# Substitutions in an antibody Fv against a DUF1330 protein

The target is a DUF1330 domain-containing protein from Actinomycetes: MSAYMVIDIHPTDAEAMAEYAAGALPILERFGGRVVAFDPRPVPLEGEWSPTQVIIVEFADKDAVRAYLDSSDYRPWKAIRQSASLGRSVAVDGVPA

The starting Fv, numbered sequentially along each chain: VH: QVQLVQSGAEVKKPGESVKVSCKASGYTFTSSAIHWVRQAPGQGLEWMGWIFAKTGVTQYNEKFKGRVTITADKSTSTAYMELSSLRSEDTAVYYCARGETSFRYWGQGTTVTVSS VL: DIQMTQSPSSLSASVGDRVTITCKASQNISSRLAWYQQKPGKAPKLLISSASSLQSGVPSRFSGSGSGTDFTLTISSLQPEDFATYFCQQKWSPPYTFGQGTKVEIK

The predicted pose of the binder on its target:
Amino acid sequence: MSAYMVIDIHPTDAEAMAEYAAGALPILERFGGRVVAFDPRPVPLEGEWSPTQVIIVEFADKDAVRAYLDSSDYRPWKAIRQSASLGRSVAVDGVPA
Amino acid sequence: QVQLVQSGAEVKKPGESVKVSCKASGYTFTSSAIHWVRQAPGQGLEWMGWIFAKTGVTQYNEKFKGRVTITADKSTSTAYMELSSLRSEDTAVYYCARGETSFRYWGQGTTVTVSS
Amino acid sequence: DIQMTQSPSSLSASVGDRVTITCKASQNISSRLAWYQQKPGKAPKLLISSASSLQSGVPSRFSGSGSGTDFTLTISSLQPEDFATYFCQQKWSPPYTFGQGTKVEIK
């Protein structure tokens, strides 16, 4: 059973976000994360939600998501992302196969 | 055009400190990291650490724990690397470098000689 | 720390030769590897990023391949300006370590 980190993010500094992506992706890979969706133009369907960019990352479970986010390796990159974007995220369990 | 221009050569004695500057131009200094790399005579390259100027966030090679301090001055677009408690084995050329995935841009290098 | 081991440490070659330099990582680094050229008294020059991506302005006789632990830099037809020392670097996990270098000399 997988878990998915769903990220709603609005970049405010594109150059810093490029730096963040280059630095954070190896860390995400080491923690078993796999980007399964990256959409810079998501289609609003219903409700008052019009995100700029949505990213979905698959992990083995929610503990793996937490381990990545709390890792010492990720911490400096978290600071960069927060300085260069506005966003929110949740982790959800996938359905059993 | 991106440029990284470093301060001049230094001669030091063991136990002293050195502070090397790296003035950046041609890009948004606050939106990019500056890395420091050194090369002892006839030797390979050694990564020392980086700073992201916007936030002041740093990461260091544990080999230099407690001896290296990397700072940035946003108003002058200048990064600094200070190495304390110098030893003869710290004799090297010190480079600043920039790049997201790999170091495309390098300073000209600053020779630091530590002699007793 | 991830150790990067280059082979050979030095080689002698003639203009026009095909030159192959290898870099071995002590653990899987995916494709997070760069190749640099350095001439005496100069800063390193980036040739290849992400194992195989040739940098703009770098001649097409340079190529990189590999993933995981084993990586190769190839110069298809060596030119006089290619006599230099070559370094690999991993950017998978800090500290971002370099190989010890490979010196390419005139035969």
């Amino acid at each position: 059973m997988s878990a998915y980190m769903v990220i709603d993010i609005h970049p405010t500094d594109a150059e810093a976000m490029a730096e963040y992506a280059a630095g954070a992706l190896p860390i995400l890979e080491r923690f078993g994360g796999r980007v399964v969706a990256f959409d810079p133009r998501p289609v609003p369907l219903e409700g008052e939600w019009s995100p700029t960019q949505v990213i979905i990352v698959e992990f083995a479970d929610k503990d793996a998501v937490r381990a990545y986010l709390d890792s010492s390796d990720y911490r400096p990159w978290k600071a960069i992302r927060q300085s260069a974007s506005l966003g929110r995220s949740v982790a959800v369990d996938g359905v059993p196969a | 055009q991106v440029q990284l221009v470093q301060s001049g050569a230094e001669v030091k004695k063991p136990g002293e400190s050195v502070k090397v500057s790296c003035k950046a131009s041609g890009y948004t200094f606050t939106s990019s990291a500056i890395h420091w790399v050194r090369q002892a005579p006839g030797q390979g390259l050694e990564w020392m650490g980086w700073i992201f100027a916007k936030t002041g966030v740093t990461q260091y090679n544990e080999k230099f724990k407690g001896r290296v301090t990397i700072t940035a001055d946003k108003s002058t677009s200048t990064a600094y690397m200070e190495l304390s408690s110098l030893r003869s084995e710290d004799t090297a050329v010190y480079y600043c470098a920039r790049g997201e995935t790999s170091f495309r841009y390098w300073g000209q290098g600053t020779t630091v000689t530590v002699s007793s | 720390d991830i150790q990067m081991t280059q082979s050979p440490s030095s080689l002698s070659a003639s203009v026009g030769d095909r030159v192959t330099i290898t870099c071995k990582a002590s653990q899987n680094i995916s494709s997070r590897l760069a190749w640099y050229q350095q001439k005496p008294g100069k800063a390193p020059k980036l040739l290849i990023s992400s194992a195989s991506s040739l940098q703009s302005g770098v001649p097409s006789r340079f190529s990189g391949s590999g993933s995981g632990t084993d990586f190769t830099l190839t110069i298809s037809s060596l030119q006089p300006e290619d006599f230099a020392t070559y370094f690999c670097q991993q950017k998978w996990s800090p500290p971002y370590t370099f190989g010890q270098g490979t010196k390419v000399e005139i035969k």

All structures and binding effects here are computed, not measured.

## Step 1

VH S31 hydrogen-bonds to target D13, VH T55 grazes A79 and S83, VH E100 lies against A18 and E19, and VL S93 meets R30. Is predicted binding preserved, improved or reduced following VH S31Q + T55H + E100R + VL S93H?

Result: Greatly reduced, with no reliable binding pose. All four side chains grow, so crowding is possible. The starting design remains the parent sequence, the best so far.

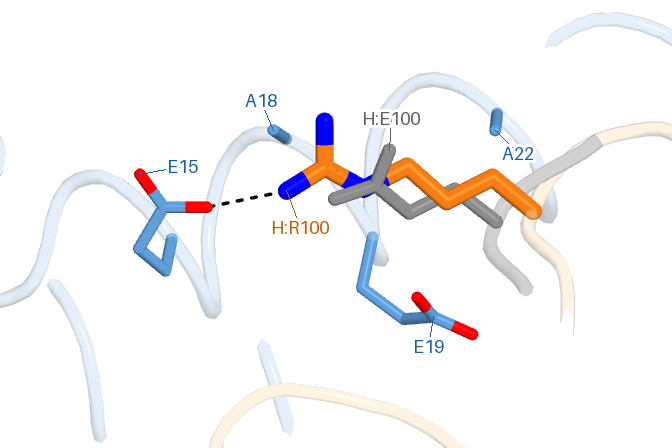
VH E100R near target E15, A18, E19 and A22, with the old side chain gray, the new orange and the target blue. These views use one predicted model apiece and draw its polar contacts as dashes; the text goes by what most predictions agree on, which may be fewer bonds.

## Step 2

VL R32, in CDR-L1, touches target P26 and forms a salt bridge with E29. Is predicted binding gained or reduced with VL R32H?

Result: Gained. Histidine hydrogen-bonds to E29 and nestles against L25, P26 and E29. Its compact ring probably fits this helix well enough to outweigh the lost charge pair. R32H joins the parent sequence.

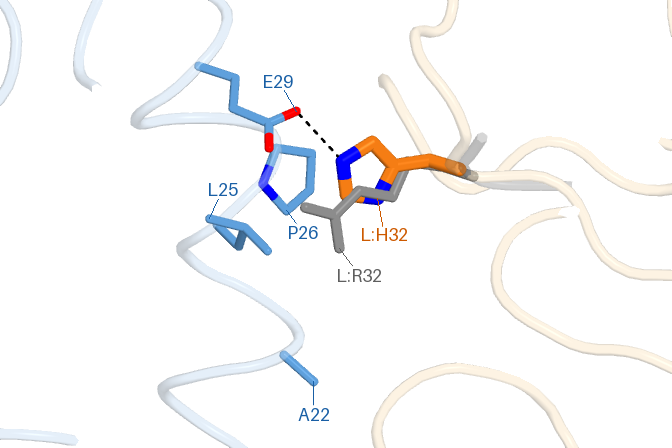
VL R32H with target A22, L25, P26 and E29.

## Step 3

In CDR-H2, VH K54 pairs with target D13, T55 skims A79, I80 and S83, and V57 rests on P76. VH T101 brushes target A22. Any predicted binding penalty from VH K54R + T55I + V57D + T101R?

Result: Yes, a penalty. Arginine keeps the salt bridge and isoleucine settles against A79 and I80, but VH D57 hardly reaches P76. Placing a charge beside that nonpolar patch may be the cost.

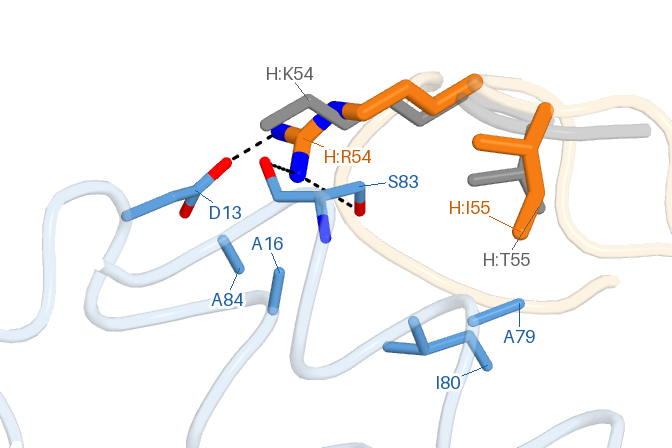
VH K54R + T55I near target D13, A79, I80 and S83.

## Step 4

VH E100, in CDR-H3, lies against target A18 and the acidic E19. Is VH E100R alone predicted to bind better, worse or the same as the parent sequence?

Result: About the same, so it is not kept. Arginine touches the same two residues without forming a salt bridge, suggesting that charge matters little here.

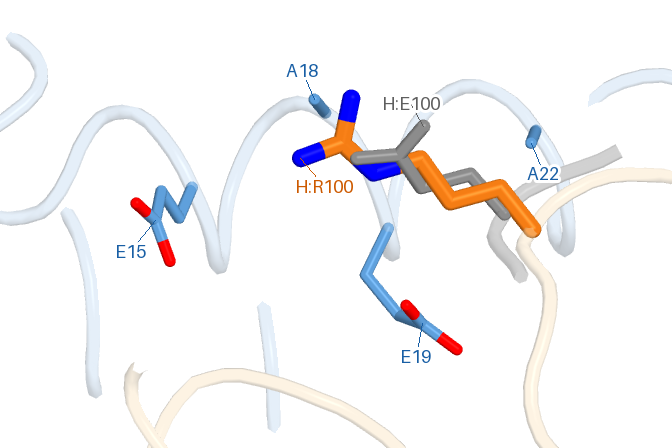
VH E100R with target E15, A18, E19 and A22.

## Step 5

VH S31 hydrogen-bonds to target D13 and, backbone to backbone, to A16. VH T55 skims target A79, I80 and S83, while VH E100 and T101 face A18, E19 and A22. Is predicted binding enhanced by VH S31A + T55Y + E100D + T101K?

Result: No, sharply diminished. Tyrosine reaches D13, but alanine loses both of serine's bonds, and VH T28 and S32 lose theirs to target E15 and E19. CDR-H1 may have loosened its grip.

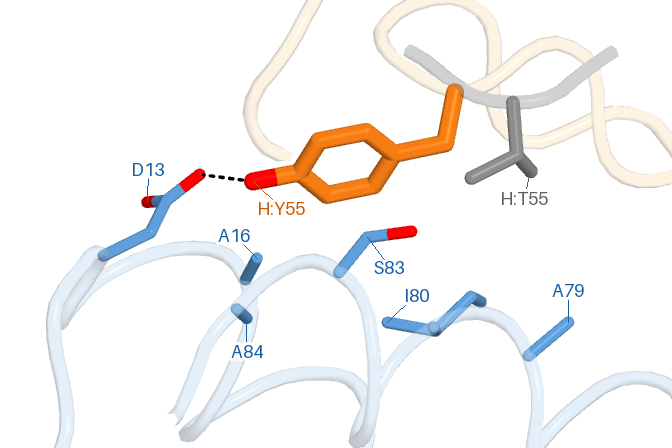
VH T55Y near target D13, I80, S83 and A84.

## Step 6

VL S30 only grazes target E29. Is VL S30G tolerated without loss of predicted affinity?

Result: Yes, with affinity about unchanged. Glycine makes no lasting contact, so serine probably contributes little. The parent sequence stands.

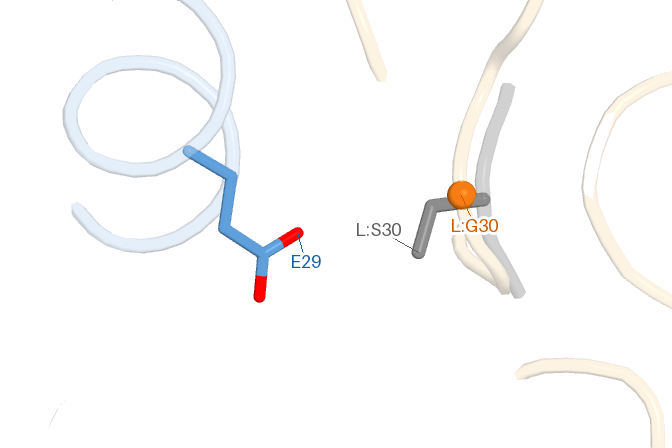
VL S30G near target E29.

## Step 7

VH S32 hydrogen-bonds to target E19, and VH F52 sits against A16, E19 and I80. VL W92 covers target P26, E29 and R30, with VL S93 just reaching R30. Is predicted binding preserved, improved or reduced following VH S32P + F52Y + VL W92Y + S93K?

Result: Greatly reduced, and no dependable pose emerges. Proline cannot donate a hydrogen bond and tyrosine is smaller than tryptophan, so both chains may lose their footing.

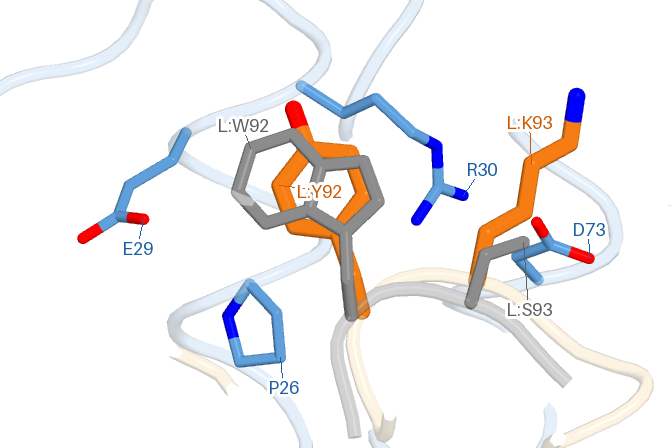
VL W92Y + S93K near target P26, E29, R30 and D73.

## Step 8

VH F52 bridges two target helices, touching A16 and E19 on one and I80 on the other. Is predicted binding gained or reduced with VH F52Y alone?

Result: Reduced. Tyrosine gains a hydrogen bond to target S83, but leaves E19, and neighboring contacts rearrange. Accommodating the hydroxyl may cost more than its bond returns.

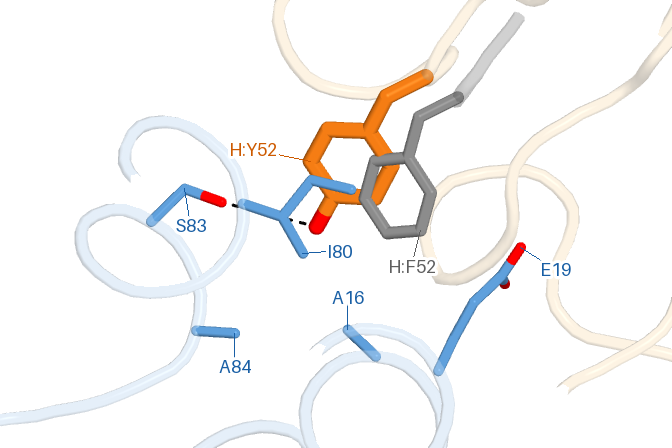
VH F52Y with target A16, E19, I80 and S83.

## Step 9

VH A33, in CDR-H1, touches only target E19. Any predicted binding penalty from VH A33L?

Result: None; it's a bonus. Leucine reaches target W77, and its backbone hydrogen-bonds to E19. Filling space beside the tryptophan probably drives the gain, which comes even though VH K54 loses its salt bridge to target D13. A33L is carried forward.

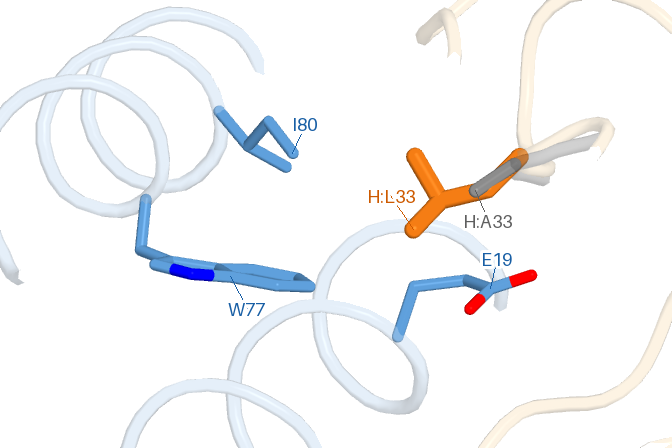
VH A33L with target E19, W77 and I80.

## Step 10

VH S31 bonds to target D13, VH W50 spans P76, W77 and I80, VH K54 bonds to the S83 backbone, and VL W92 covers P26, E29 and R30. Is VH S31H + W50I + K54W + VL W92Q predicted to be better, worse or the same?

Result: Far worse, with no trustworthy pose. Removing two broad tryptophan surfaces is a plausible cause, though neither substitution is tested alone.

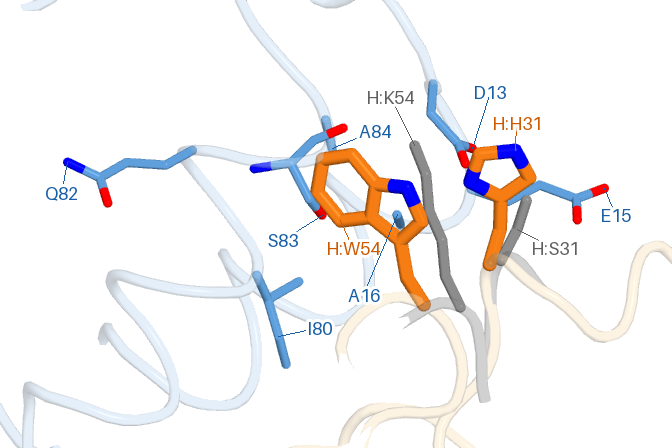
VH S31H + K54W overlaid on the parent's pose, near target D13, E15, A16 and S83.

## Step 11

VH F52 contacts target A16 and I80, while VH T28, G99 and T101 lightly touch E15, E19 and A22, respectively. Is predicted binding enhanced by VH T28E + F52L + G99Y + T101I?

Result: No, greatly diminished. Leucine holds I80 but loses A16, and the other three gain no firm contact. The missing ring, or an acid near E15, may contribute, but the contacts hardly explain so large a drop.

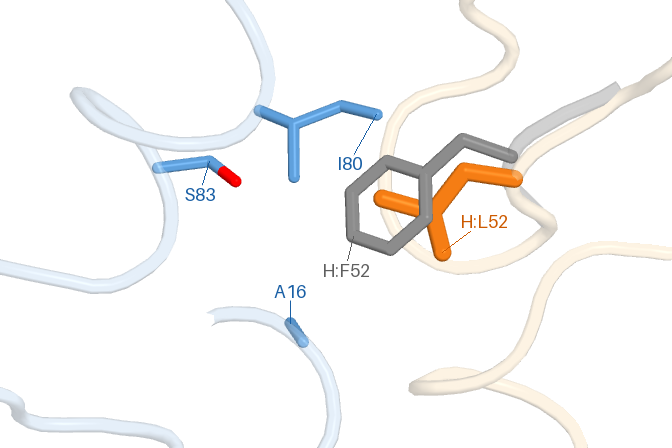
VH F52L with target A16, I80 and S83.

## Step 12

VH S31 touches target E15 and hydrogen-bonds to D13 and the A16 backbone. Is VH S31K tolerated without loss of predicted affinity?

Result: No, affinity falls. Lysine forms a salt bridge with E15 but gives up both hydrogen bonds. A small hydroxyl that lets the backbones approach seems more valuable than an exposed charge pair.

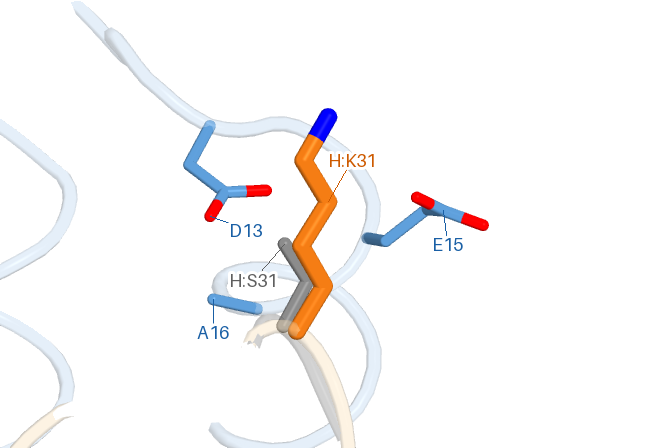
VH S31K with target D13, E15 and A16.

## Step 13

VH E100 lies along target A18 and E19, close to the latter's like charge. Is predicted binding preserved, improved or reduced following VH E100F?

Result: Preserved, and the parent sequence stays. Phenylalanine reaches target A22, G23 and W77. Its backbone bonds to E19 while that of VH L33 lets go, so gains and losses may cancel.

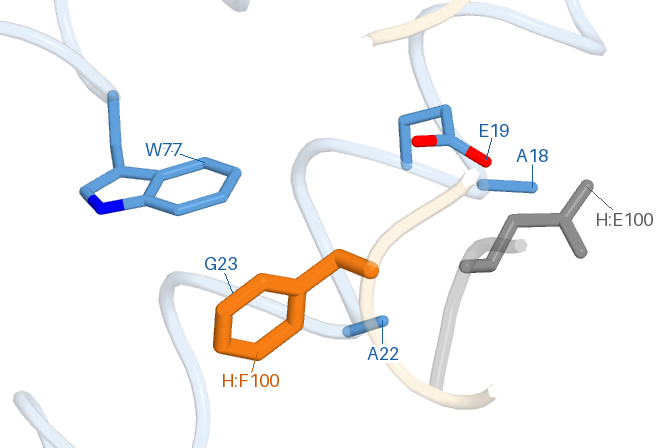
VH E100F with target E19, A22, G23 and W77.

## Step 14

VH S31 bonds to target D13, VH L33 meets E19 and W77, VH F52 meets A16 and I80, and VL S30 now bonds to E29. Is predicted binding gained or reduced with VH S31Y + L33N + F52M + VL S30R?

Result: Heavily reduced, leaving no credible pose. Replacing the small serine and two fitted hydrophobic side chains together probably disrupts the VH interface.

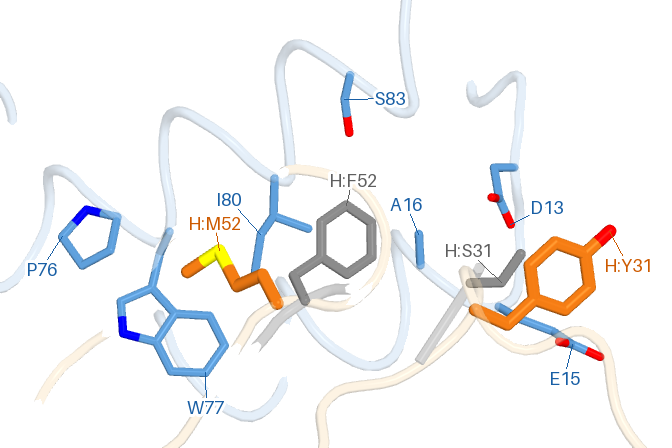
VH S31Y + F52M overlaid on the parent's pose, near target D13, E15, A16 and I80.

## Step 15

VL S30 hydrogen-bonds to target E29. Any predicted binding penalty from VL S30Q?

Result: None, and no bonus either, so serine stays. Glutamine leans on E29 without the bond. As with glycine, the position appears forgiving.

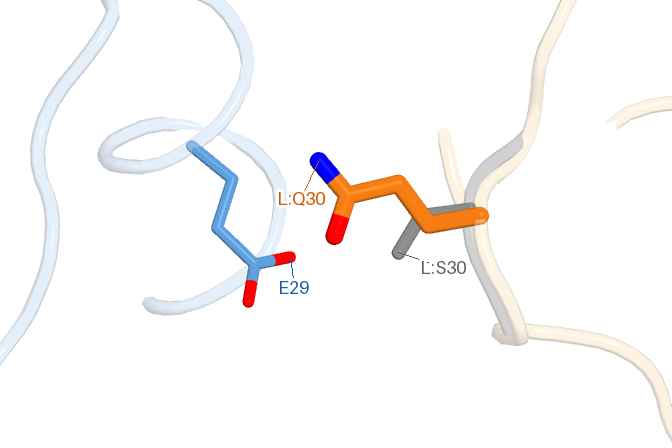
VL S30Q beside target E29.

## Step 16

VH I34 has no stable target contact, T55 grazes target S83, E100 meets A18 and E19, and T101 brushes A22. Is VH I34V + T55I + E100R + T101Y predicted to be better, worse or the same?

Result: Better, and all four enter the parent sequence. Isoleucine contacts A79 and S83, tyrosine rests on A22, and VH K54 regains its salt bridge to target D13. Arginine touches A18 and E19, while valine stays off the target. E100R was neutral alone, so the added packing is a plausible explanation, but no single substitution can be credited.

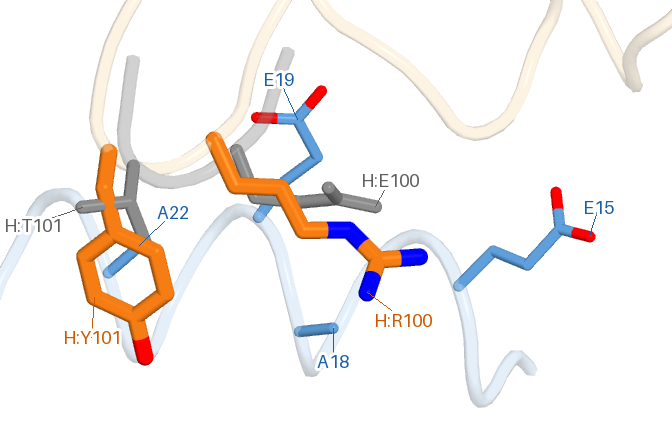
VH E100R + T101Y with target E15, A18, E19 and A22.

## Step 17

VH T28 skims target E15, VH F52 contacts A16 and I80, VH K54 pairs with D13, and VL S93 meets R30. Is predicted binding enhanced by VH T28I + F52D + K54L + VL S93I?

Result: No, severely diminished, and the pose is uncertain. Aspartate is probably a poor partner for nonpolar A16 and I80, and leucine cannot form a salt bridge.

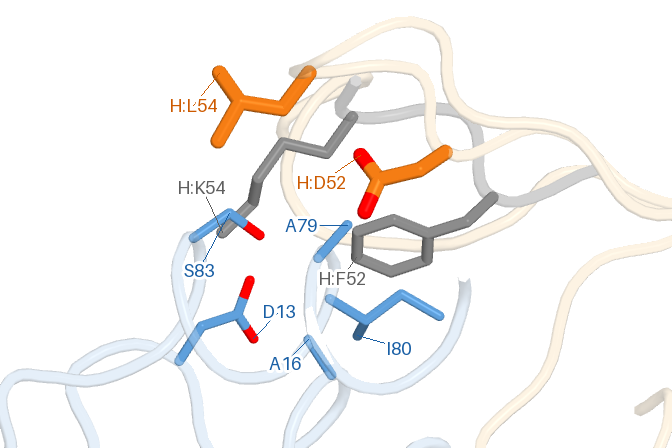
VH F52D + K54L near target D13, A16, I80 and S83.

## What the predictions favor

The best design comes from step 16, carrying VH A33L + I34V + T55I + E100R + T101Y + VL R32H. It has a confidently modelled interface and is predicted to bind far better than the start.

Its sequence: VH: QVQLVQSGAEVKKPGESVKVSCKASGYTFTSSLVHWVRQAPGQGLEWMGWIFAKIGVTQYNEKFKGRVTITADKSTSTAYMELSSLRSEDTAVYYCARGRYSFRYWGQGTTVTVSS VL: DIQMTQSPSSLSASVGDRVTITCKASQNISSHLAWYQQKPGKAPKLLISSASSLQSGVPSRFSGSGSGTDFTLTISSLQPEDFATYFCQQKWSPPYTFGQGTKVEIK

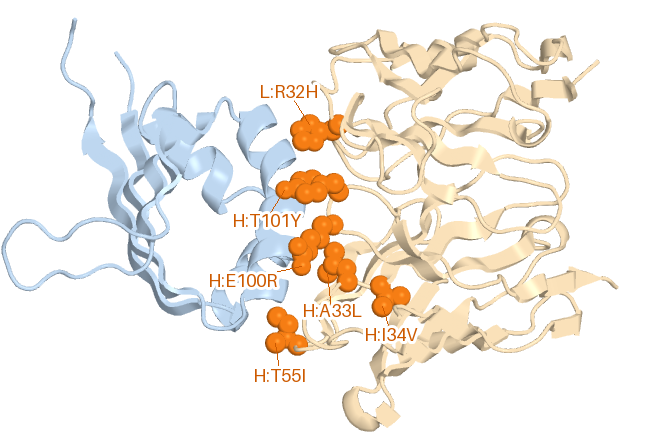
The final complex, with the target pale blue, the binder pale orange and the changed side chains as orange spheres.

The predictions favor hydrophobic cover for target A16, P76, W77 and I80, supplied by VH L33, W50, F52 and V57. Around target L25, P26, E29 and R30, they favor the rings of VL H32 and W92. Target D13 suits a small hydrogen-bonding side chain, VH S31, with VH K54 nearby. Support for W50, V57, W92 and K54 is less direct, since they change only in combinations.

At the edges, VH I55 and Y101 add packing against target A79 and A22, favored as part of a group. VH 100 and VL 30 tolerate varied side chains.

The predictions argue against lengthening VH S31, adding a hydroxyl to VH F52 and, more tentatively, placing acids against the nonpolar patch or replacing several well-fitted residues at once. Despite the target's many acidic residues, close fit appears to count for more than added positive charge.